Mutating a nanobody against a Clostridium DUF1659 protein

The target was a DUF1659 domain-containing protein from Clostridium, and the sequence used may represent just one domain. The site combined a largely hydrophobic helical face with neighbouring strand and loop residues.

Target sequence: MTESILTRISLEVEYKAGLDKEGKDVFKKQSFIGIKEDASDEALCIIGNSIGDVLDTQIYRVSKGLKYELINL

Starting nanobody (VHH): QLQLVESGGGLVQPGGSLRLSCEASGFTSSIYATYWYRQAPGKQRELVAFIISDGTTMYADSVKGRFTISRDNAKNTVYLQMNSLRPEDTAIYYCAKLLSLDVDAPIYWGKGTPVTVSS

Here is the predicted structure of the unmutated complex.
């Protein structure tokens, strides 16, 4: 029997990181791991958006990443 | 009066270590999150690490495994232990604190502590 076990929750933010040589927006992603399993989506969203204030830039997207390990019992 | 005092910066050789401190004074309420970010001249700010009230720590990929954020609640201080330092870690390091998860909750800012990694 194969089980899937949640092993990692990450917070990913995508933000505007400036302009390229042609004047187009450049976006970057930053991922953070170590989030506890019981963290609420609302809290993660608030934390993710607060990072925009810290970085003095606009947050384009906040995402929660889930990683599962597949194991045979 | 609410104040954040950063310390521990300086000049260090590549491969060396520094421990930064962010001491909070005048805060009467819980602090929800503490962030370390850095900015080198001519560069955008970069979030380095953060710790939230439940003890969860998070790191930028660029510093994972080299930097450790920790908290001493008795001293109202958050630390950033920086090991295996590289020239690209050269920047002014800042702490910032988010008091709550309320919409529009204030962020308090430190003044920065410079770190130079150079041979």
């Amino acid at each position: 029997m194969t089980e899937s076990i949640l092993t990692r929750i990450s917070l990913e933010v995508e933000y505007k990181a400036g302009l390229d040589k042609e004047g187009k927006d450049v976006f970057k992603k930053q991922s953070f791991i170590g989030i506890k399993e019981d963290a609420s989506d609302e809290a993660l969203c608030i934390i993710g958006n607060s990072i925009g204030d810290v970085l003095d830039t606009q947050i384009y997207r906040v995402s929660k990443g889930l990683k599962y390990e597949l194991i045979n019992l | 009066q609410l104040q954040l005092v950063e310390s521990g910066g300086g000049l260090v050789q590549p491969g060396g270590s520094l421990r930064l401190s962010c001491e909070a004074s005048g805060f009467t309420s819980s602090i929800y999150a503490t962030y370390w970010y850095r900015q080198a001249p001519g560069k955008q700010r970069e979030l380095v690490a953060f710790i939230i009230s439940d003890g969860t720590t998070m790191y930028a990929d660029s510093v994972k495994g080299r930097f450790t954020i920790s908290r001493d609640n008795a001293k109202n201080t958050v630390y950033l232990q920086m090991n295996s330092l590289r020239p690209e870690d050269t920047a002014i390091y800042y702490c910032a604190k988010l008091l709550s998860l309320d919409v529009d909750a204030p962020i308090y800012w430190g003044k920065g502590t410079p770190v130079t990694v150079s041979s």

All structures and effects on binding were computed, not measured, with each mutant judged by scoring the interface of its predicted complex. Numbering is sequential along each chain and follows no antibody scheme.

In the starting model, the binder's Tyr32 (CDR1) and Leu101 (CDR3) covered the target helix around Ala43, Ile46 and Ile47. Binder Tyr35 hydrogen-bonded to target Ser50 and, with framework residues Tyr37, Arg45 and Trp109, surrounded target Val54. Binder Leu47, Phe50 and Met58 gathered on target Phe32. Each mutant was made from, and compared with, the best design so far, called the template.

1. Leu99→Ile left predicted affinity about the same. Neither isomer made steady contact with the target from this CDR3 position, which probably explains why moving the side-chain branch mattered so little. The starting design remained the template.

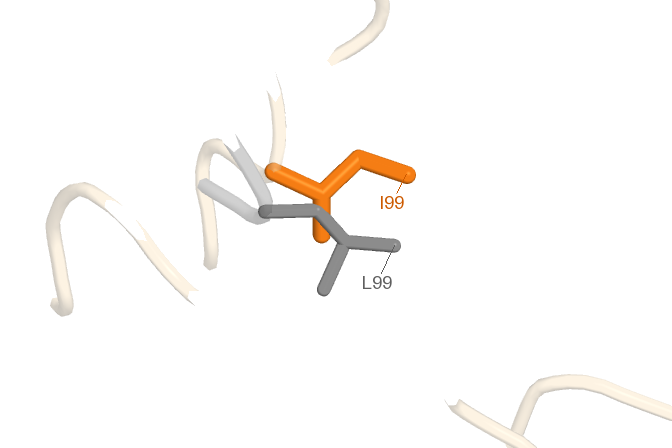
Leu99→Ile, with the old side chain gray and the new one orange; target residues, blue in close-ups, are too distant to be drawn here. Dashes in these pictures mark polar contacts in a single prediction; the text goes by what most predictions agree on, which may be fewer bonds.

2. Ile52→Pro gave a poorer predicted binder. Ile52, in CDR2, had no stable target contact in the template, yet the mutant could not be placed on the target with confidence. Proline restricts the backbone and lacks an amide hydrogen, so it may have distorted the segment carrying binder Phe50. Ile52 was kept.

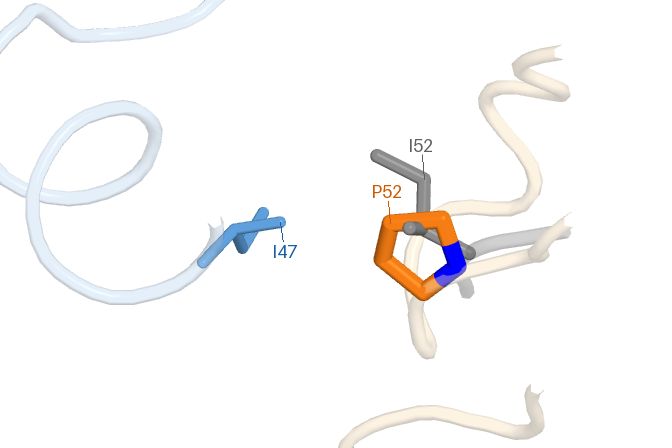
Ile52→Pro, shown with target Ile47.

3. Thr28→Ile + Tyr32→Ile + Val103→Pro was predicted to strengthen binding. In CDR1, Ile32 rested against target Ile47 as the tyrosine had, while positions 28 (CDR1) and 103 (CDR3) had no steady contact before or after. Binder Tyr35 gained a hydrogen bond to the backbone of target Ile47 and contact with Ile51, and binder Ile107 lost its packing against target Asp53. A smaller residue at 32 may have let CDR1 settle closer to the helix, but no mutation could be credited separately. All three entered the template.

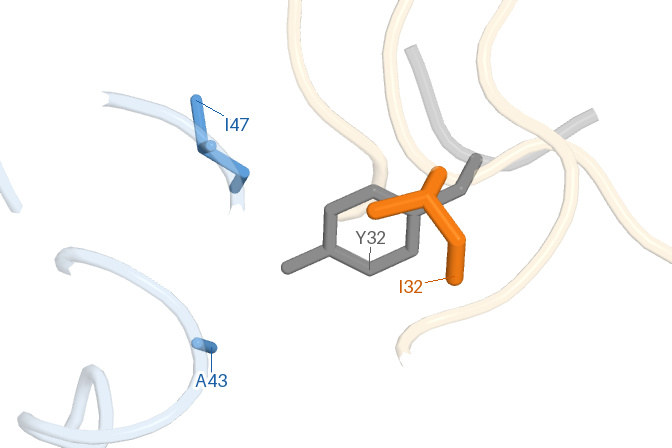
Tyr32→Ile, with target Ala43 and Ile47.

4. Tyr35→Phe + Thr56→Leu + Thr57→Ser was inferior by the score. Without the hydroxyl, CDR1 residue 35 lost its hydrogen bonds to target Ser50 and the Ile47 backbone, and it left Ile51, keeping only Val54. In CDR2, Leu56 exchanged the threonine's contact with target Gly34 for a glancing one with Lys36, and Ser57 no longer brushed target Ile33. Binder Asp54 also lost its backbone hydrogen bond to target Lys36. The missing hydroxyl was a plausible cause, though it was not tested alone. The template stood.

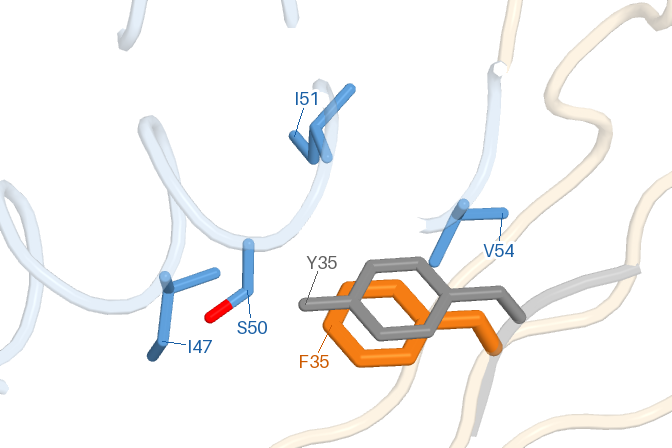
Tyr35→Phe, with target Ile47, Ser50, Ile51 and Val54.

5. With Tyr35→Leu + Thr56→Ala + Met58→Gly, predicted affinity was lower. In the template, Tyr35 had held the target helix, Thr56 had touched target Gly34, and Met58 had lain across target Phe32 and Ile35. The mutant yielded no reliable pose, so its contacts could not be read. Shrinking all three side chains probably removed too much complementary surface, and the mutant was dropped.

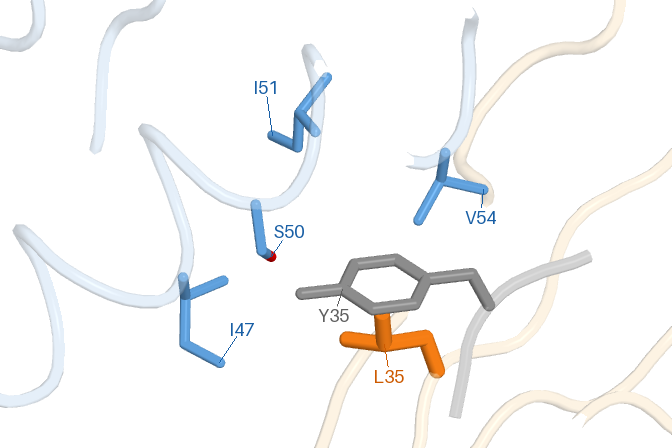
Tyr35→Leu beside target Ile47, Ser50, Ile51 and Val54.

6. Phe50→Tyr was expected to hurt binding. This CDR2 ring had sat against target Phe32 and Ile51, between strand and helix, and adding a hydroxyl left the binding mode uncertain. Burying a polar group without a hydrogen-bond partner is costly, and the space may also have been too tight for it. Phe50 stayed.

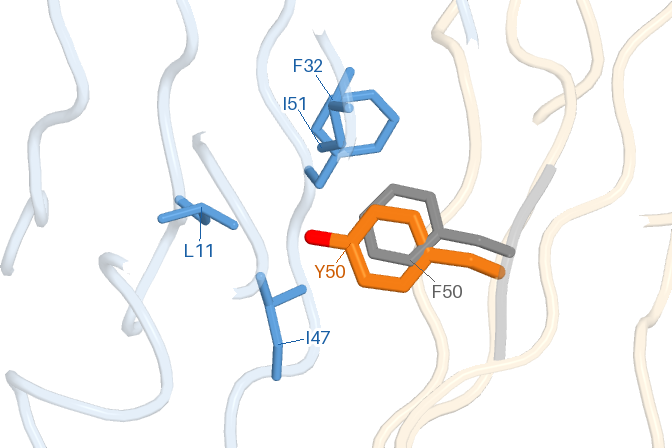
Phe50→Tyr, with target Leu11, Phe32, Ile47 and Ile51.

7. Thr57→Gln produced a better predicted binder. Both side chains only grazed target Ile33 from CDR2, and the neighbouring binder Thr56 stopped packing against target Gly34. The contacts did not explain the gain. Gln57 was carried into the template.

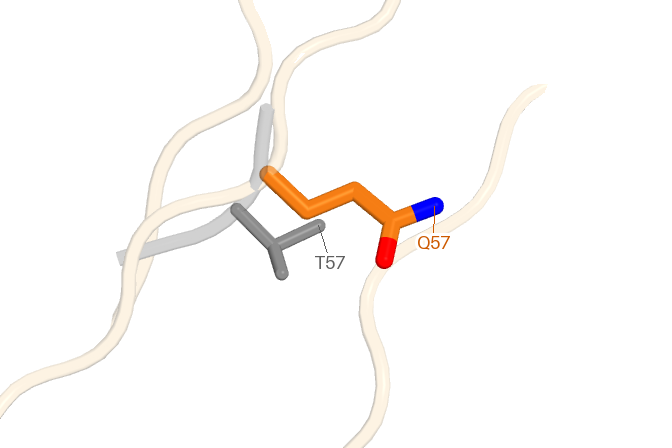
Thr57→Gln, with no target residue near enough to draw.

8. Ile107→His was predicted to weaken binding. The CDR3 isoleucine had only skimmed target Ser50 and Asp53, whereas histidine packed against both. However, binder Tyr35 moved its hydrogen bond from the backbone of target Ile47 to Ser50 and lost contact with Ile51. The added contact at 107 may therefore have come at the expense of a better-seated Tyr35. The template kept Ile107.

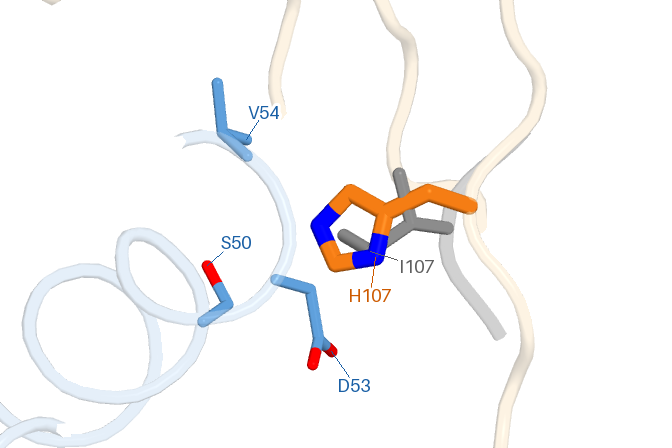
Ile107→His, with target Ser50, Asp53 and Val54.

9. Ile32→Leu + Tyr59→Asp + Ile107→Tyr made a poorer predicted binder. Tyr107 lay against target Ser50 and Asp53 and hydrogen-bonded to the latter. Against that, Leu32 lost target Ile47, and Asp59 in CDR2 gave up light contacts with target Ser31 and Phe32. Binder Trp109 came off target Asp53, and binder Tyr35 again traded its Ile47 backbone bond for one to Ser50. These losses apparently outweighed the new hydrogen bond, and none of the mutations was retained.

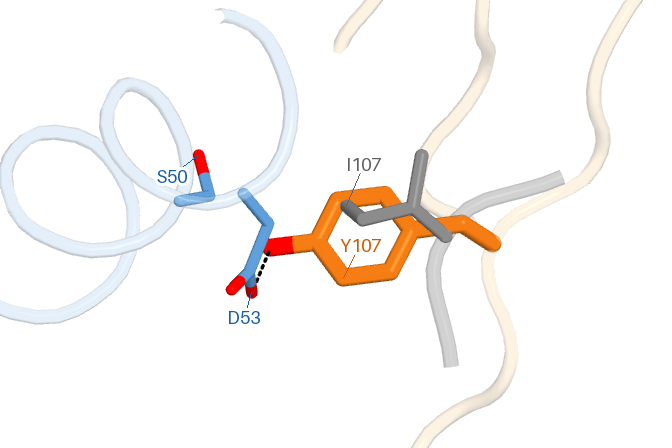
Ile107→Tyr beside target Ser50 and Asp53.

10. Met58→Phe lowered predicted affinity. The ring kept this CDR2 position's contacts with target Phe32 and Ile35 and added Ile33, while binder Tyr35 gained a hydrogen bond to target Ser50. The contacts alone did not account for the decline, although a large, rigid ring may have fitted this surface less comfortably. The template was unchanged.

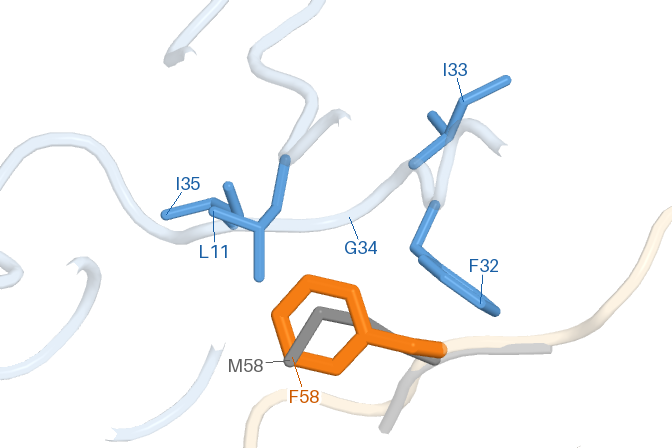
Met58→Phe, with target Leu11, Phe32, Ile33, Gly34 and Ile35.

11. Tyr35→Ile + Phe50→Ile + Tyr59→Phe was far inferior by the score. Ile35 of the binder reached only target Val54, losing Ile51 and the backbone hydrogen bond to Ile47. Binder Ile50 kept target Ile51 but lost Phe32 and Ile47, and Phe59 remained marginal, brushing target Ser31, Phe32 and Ile33. Isoleucine is hydrophobic but shorter than the rings it replaced, which suggested that reach mattered at 35, 50 or both. The mutant was discarded.

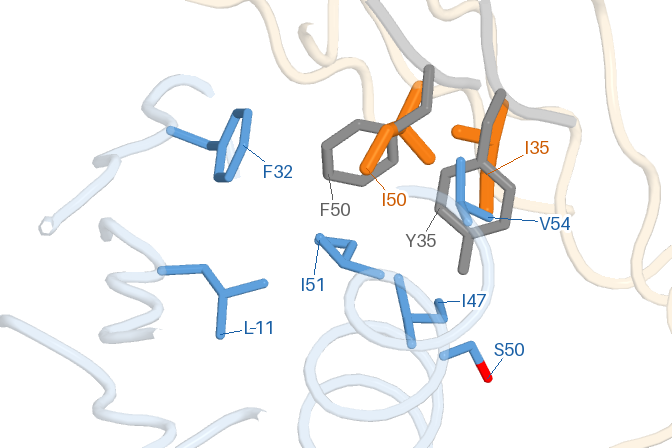
Phe50→Ile and Tyr35→Ile, with target Leu11, Phe32, Ile47, Ser50, Ile51 and Val54.

12. Ile52→Leu was expected to hurt binding. In this template Ile52 touched target Ile47, and leucine did too. The difference appeared at binder Tyr35, which switched its hydrogen bond from the target's Ile47 backbone to Ser50 and lost Ile51, as in mutant 8. The particular shape of isoleucine may have helped position the binder on the helix, and Ile52 was retained.

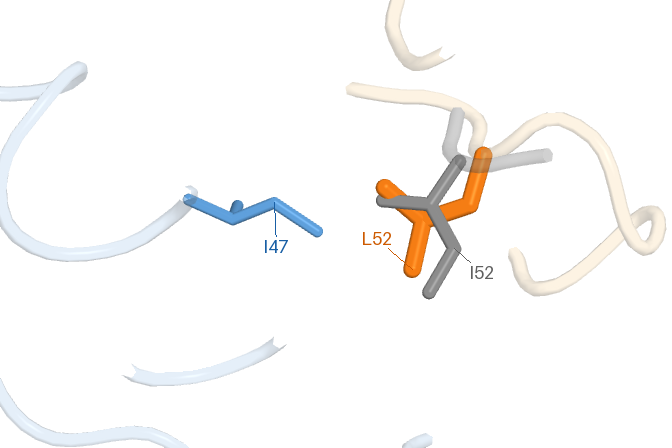
Ile52→Leu next to target Ile47.

13. Met58→Leu gave a far better predicted binder. Leucine preserved the contacts with target Phe32 and Ile35 and added Gly34. Glycine leaves the backbone exposed, and a compact, branched side chain may have fitted against it more snugly than flexible methionine or bulky phenylalanine, while supplying the surface that glycine at 58 had lacked. Leu58 joined the template.

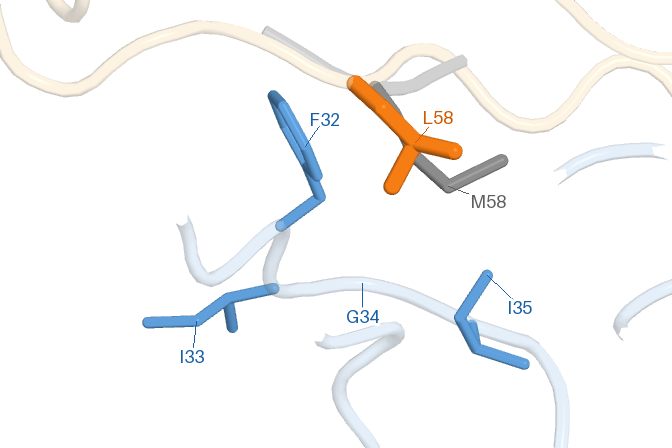
Met58→Leu, with target Phe32, Ile33, Gly34 and Ile35.

14. For Thr56→Trp + Tyr59→Trp + Ile107→Gln, predicted affinity was far lower. The original residues had made only light contact: Thr56 with the target loop from Gly34 to Lys36, Tyr59 with target Ser31 and Phe32, and Ile107 with target Ser50 and Asp53. No dependable model of the complex emerged. Two tryptophans may have crowded the CDR2 edge of the interface, but the effects could not be separated. The template stood.

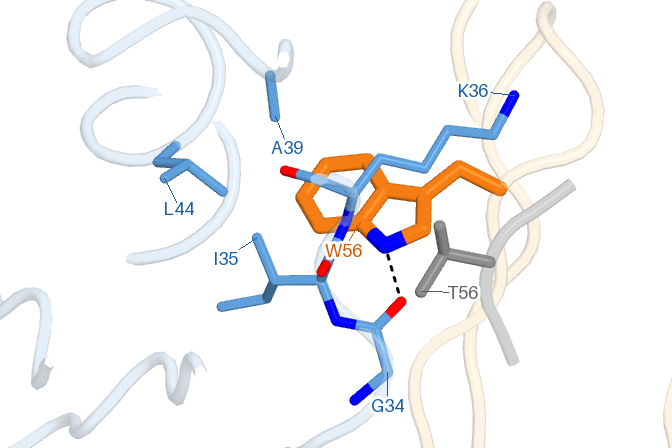
Thr56→Trp, with target Gly34, Ile35, Lys36, Ala39 and Leu44.

15. Phe50→Pro + Ile52→Thr + Leu101→Tyr was predicted to weaken binding greatly. In the template, Phe50 had bridged target Leu11, Phe32, Ile47 and Ile51, Ile52 had met target Ile47, and Leu101 had covered target Ala43 and Ile46. The mutant had no confidently predicted placement. Removing the central ring while making two other hydrophobic contacts more polar probably undermined the nonpolar core of the interface. All three mutations were rejected.

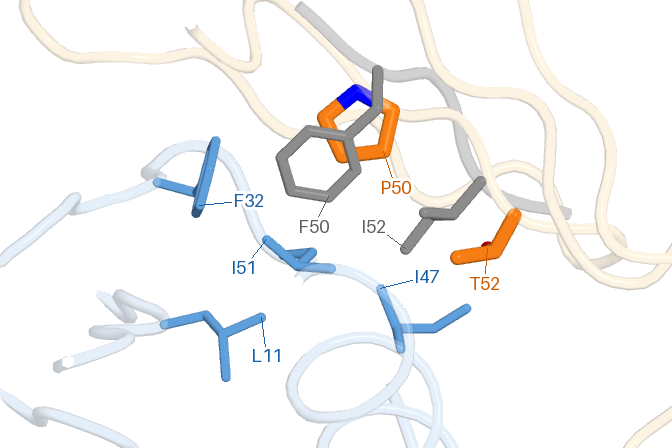
Phe50→Pro and Ile52→Thr, with target Leu11, Phe32, Ile47 and Ile51.

16. Leu99→Pro was about level with the template by the score. As with isoleucine earlier, residue 99 made no lasting target contact. Nearby, binder Leu98 picked up target Ser50, and binder Ile107 replaced Trp109 against target Asp53. CDR3 seemed to absorb the proline with little net effect, and Leu99 was kept.

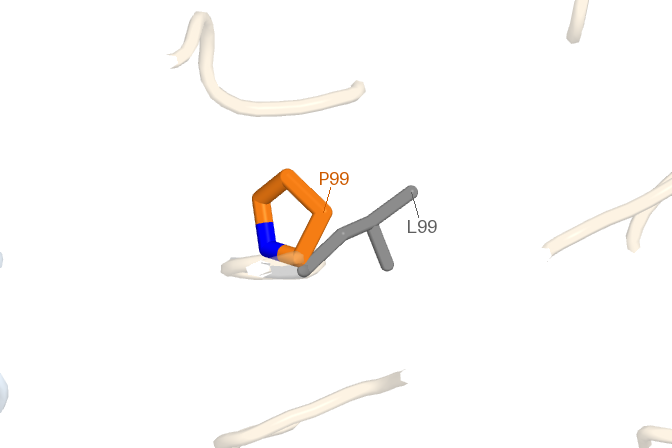
Leu99→Pro, with no target residue close enough to show.

17. Ala33→Val + Thr56→Asp + Leu101→Phe gave a far poorer predicted binder. Each new side chain gained contact: Val33 in CDR1 pressed on target Ile47, Asp56 lay against target Lys36 and hydrogen-bonded to its backbone, and Phe101 reached target Ile47 as well as Ala43 and Ile46. Binder Ile107 also gained packing against target Asp53. However, binder Ile32 and Leu98 both lost target Ile47, so the larger residues may have displaced neighbours that already fitted well. The mutant was not adopted.

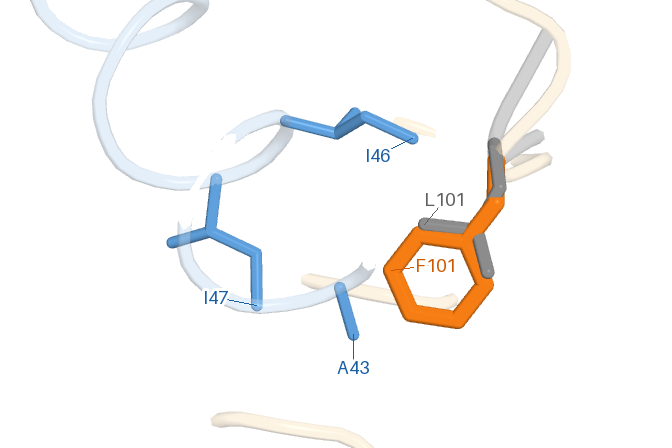
Leu101→Phe, with target Ala43, Ile46 and Ile47.

The best design overall was mutant 13, which carried Thr28→Ile + Tyr32→Ile + Thr57→Gln + Met58→Leu + Val103→Pro. It was a far better predicted binder than the starting nanobody, and its interface was modelled with confidence.

Final sequence: QLQLVESGGGLVQPGGSLRLSCEASGFISSIIATYWYRQAPGKQRELVAFIISDGTQLYADSVKGRFTISRDNAKNTVYLQMNSLRPEDTAIYYCAKLLSLDPDAPIYWGKGTPVTVSS

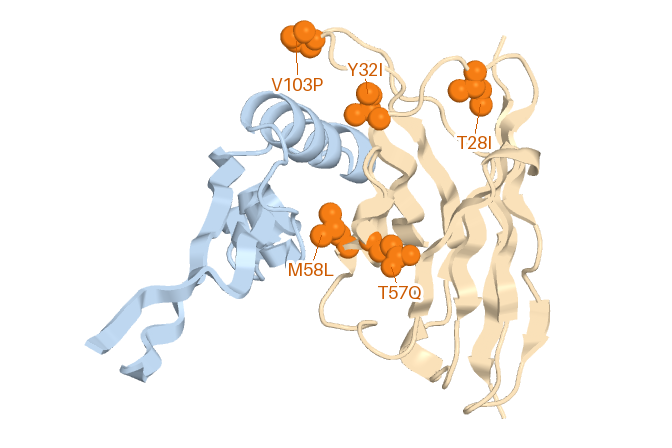
The whole final complex, with the target pale blue, the binder pale orange and the side chains that differ from the start as orange spheres.

Taken together, the predictions favored a closely fitted hydrophobic surface spanning the target's helix and Phe32. At its centre they favored phenylalanine at binder position 50, with no added hydroxyl, and tyrosine at 35, bonded to the backbone of target Ile47 and lying against Ile51 and Val54, although Tyr35 was only ever replaced alongside other residues. Around these, medium-sized aliphatic side chains fared best. Single mutations supported Leu58 against target Phe32, Gly34 and Ile35, and Ile52 against target Ile47, whereas the evidence for binder Ile32 and Leu101 came from combined mutants. Gln57 was favored for no evident structural reason, and position 99 tolerated both replacements. The binder's framework residues Tyr37, Arg45, Leu47 and Trp109 covered the target's helix end around Val54 and Leu55, but were never varied.

The predictions disfavored proline or leucine at binder position 52, phenylalanine at 58, histidine at 107, and combinations that removed the central rings or added bulk around target Ile47 or the CDR2 edge. Extra contacts often failed to raise predicted affinity, especially when they coincided with Tyr35 losing its bond to the helix backbone.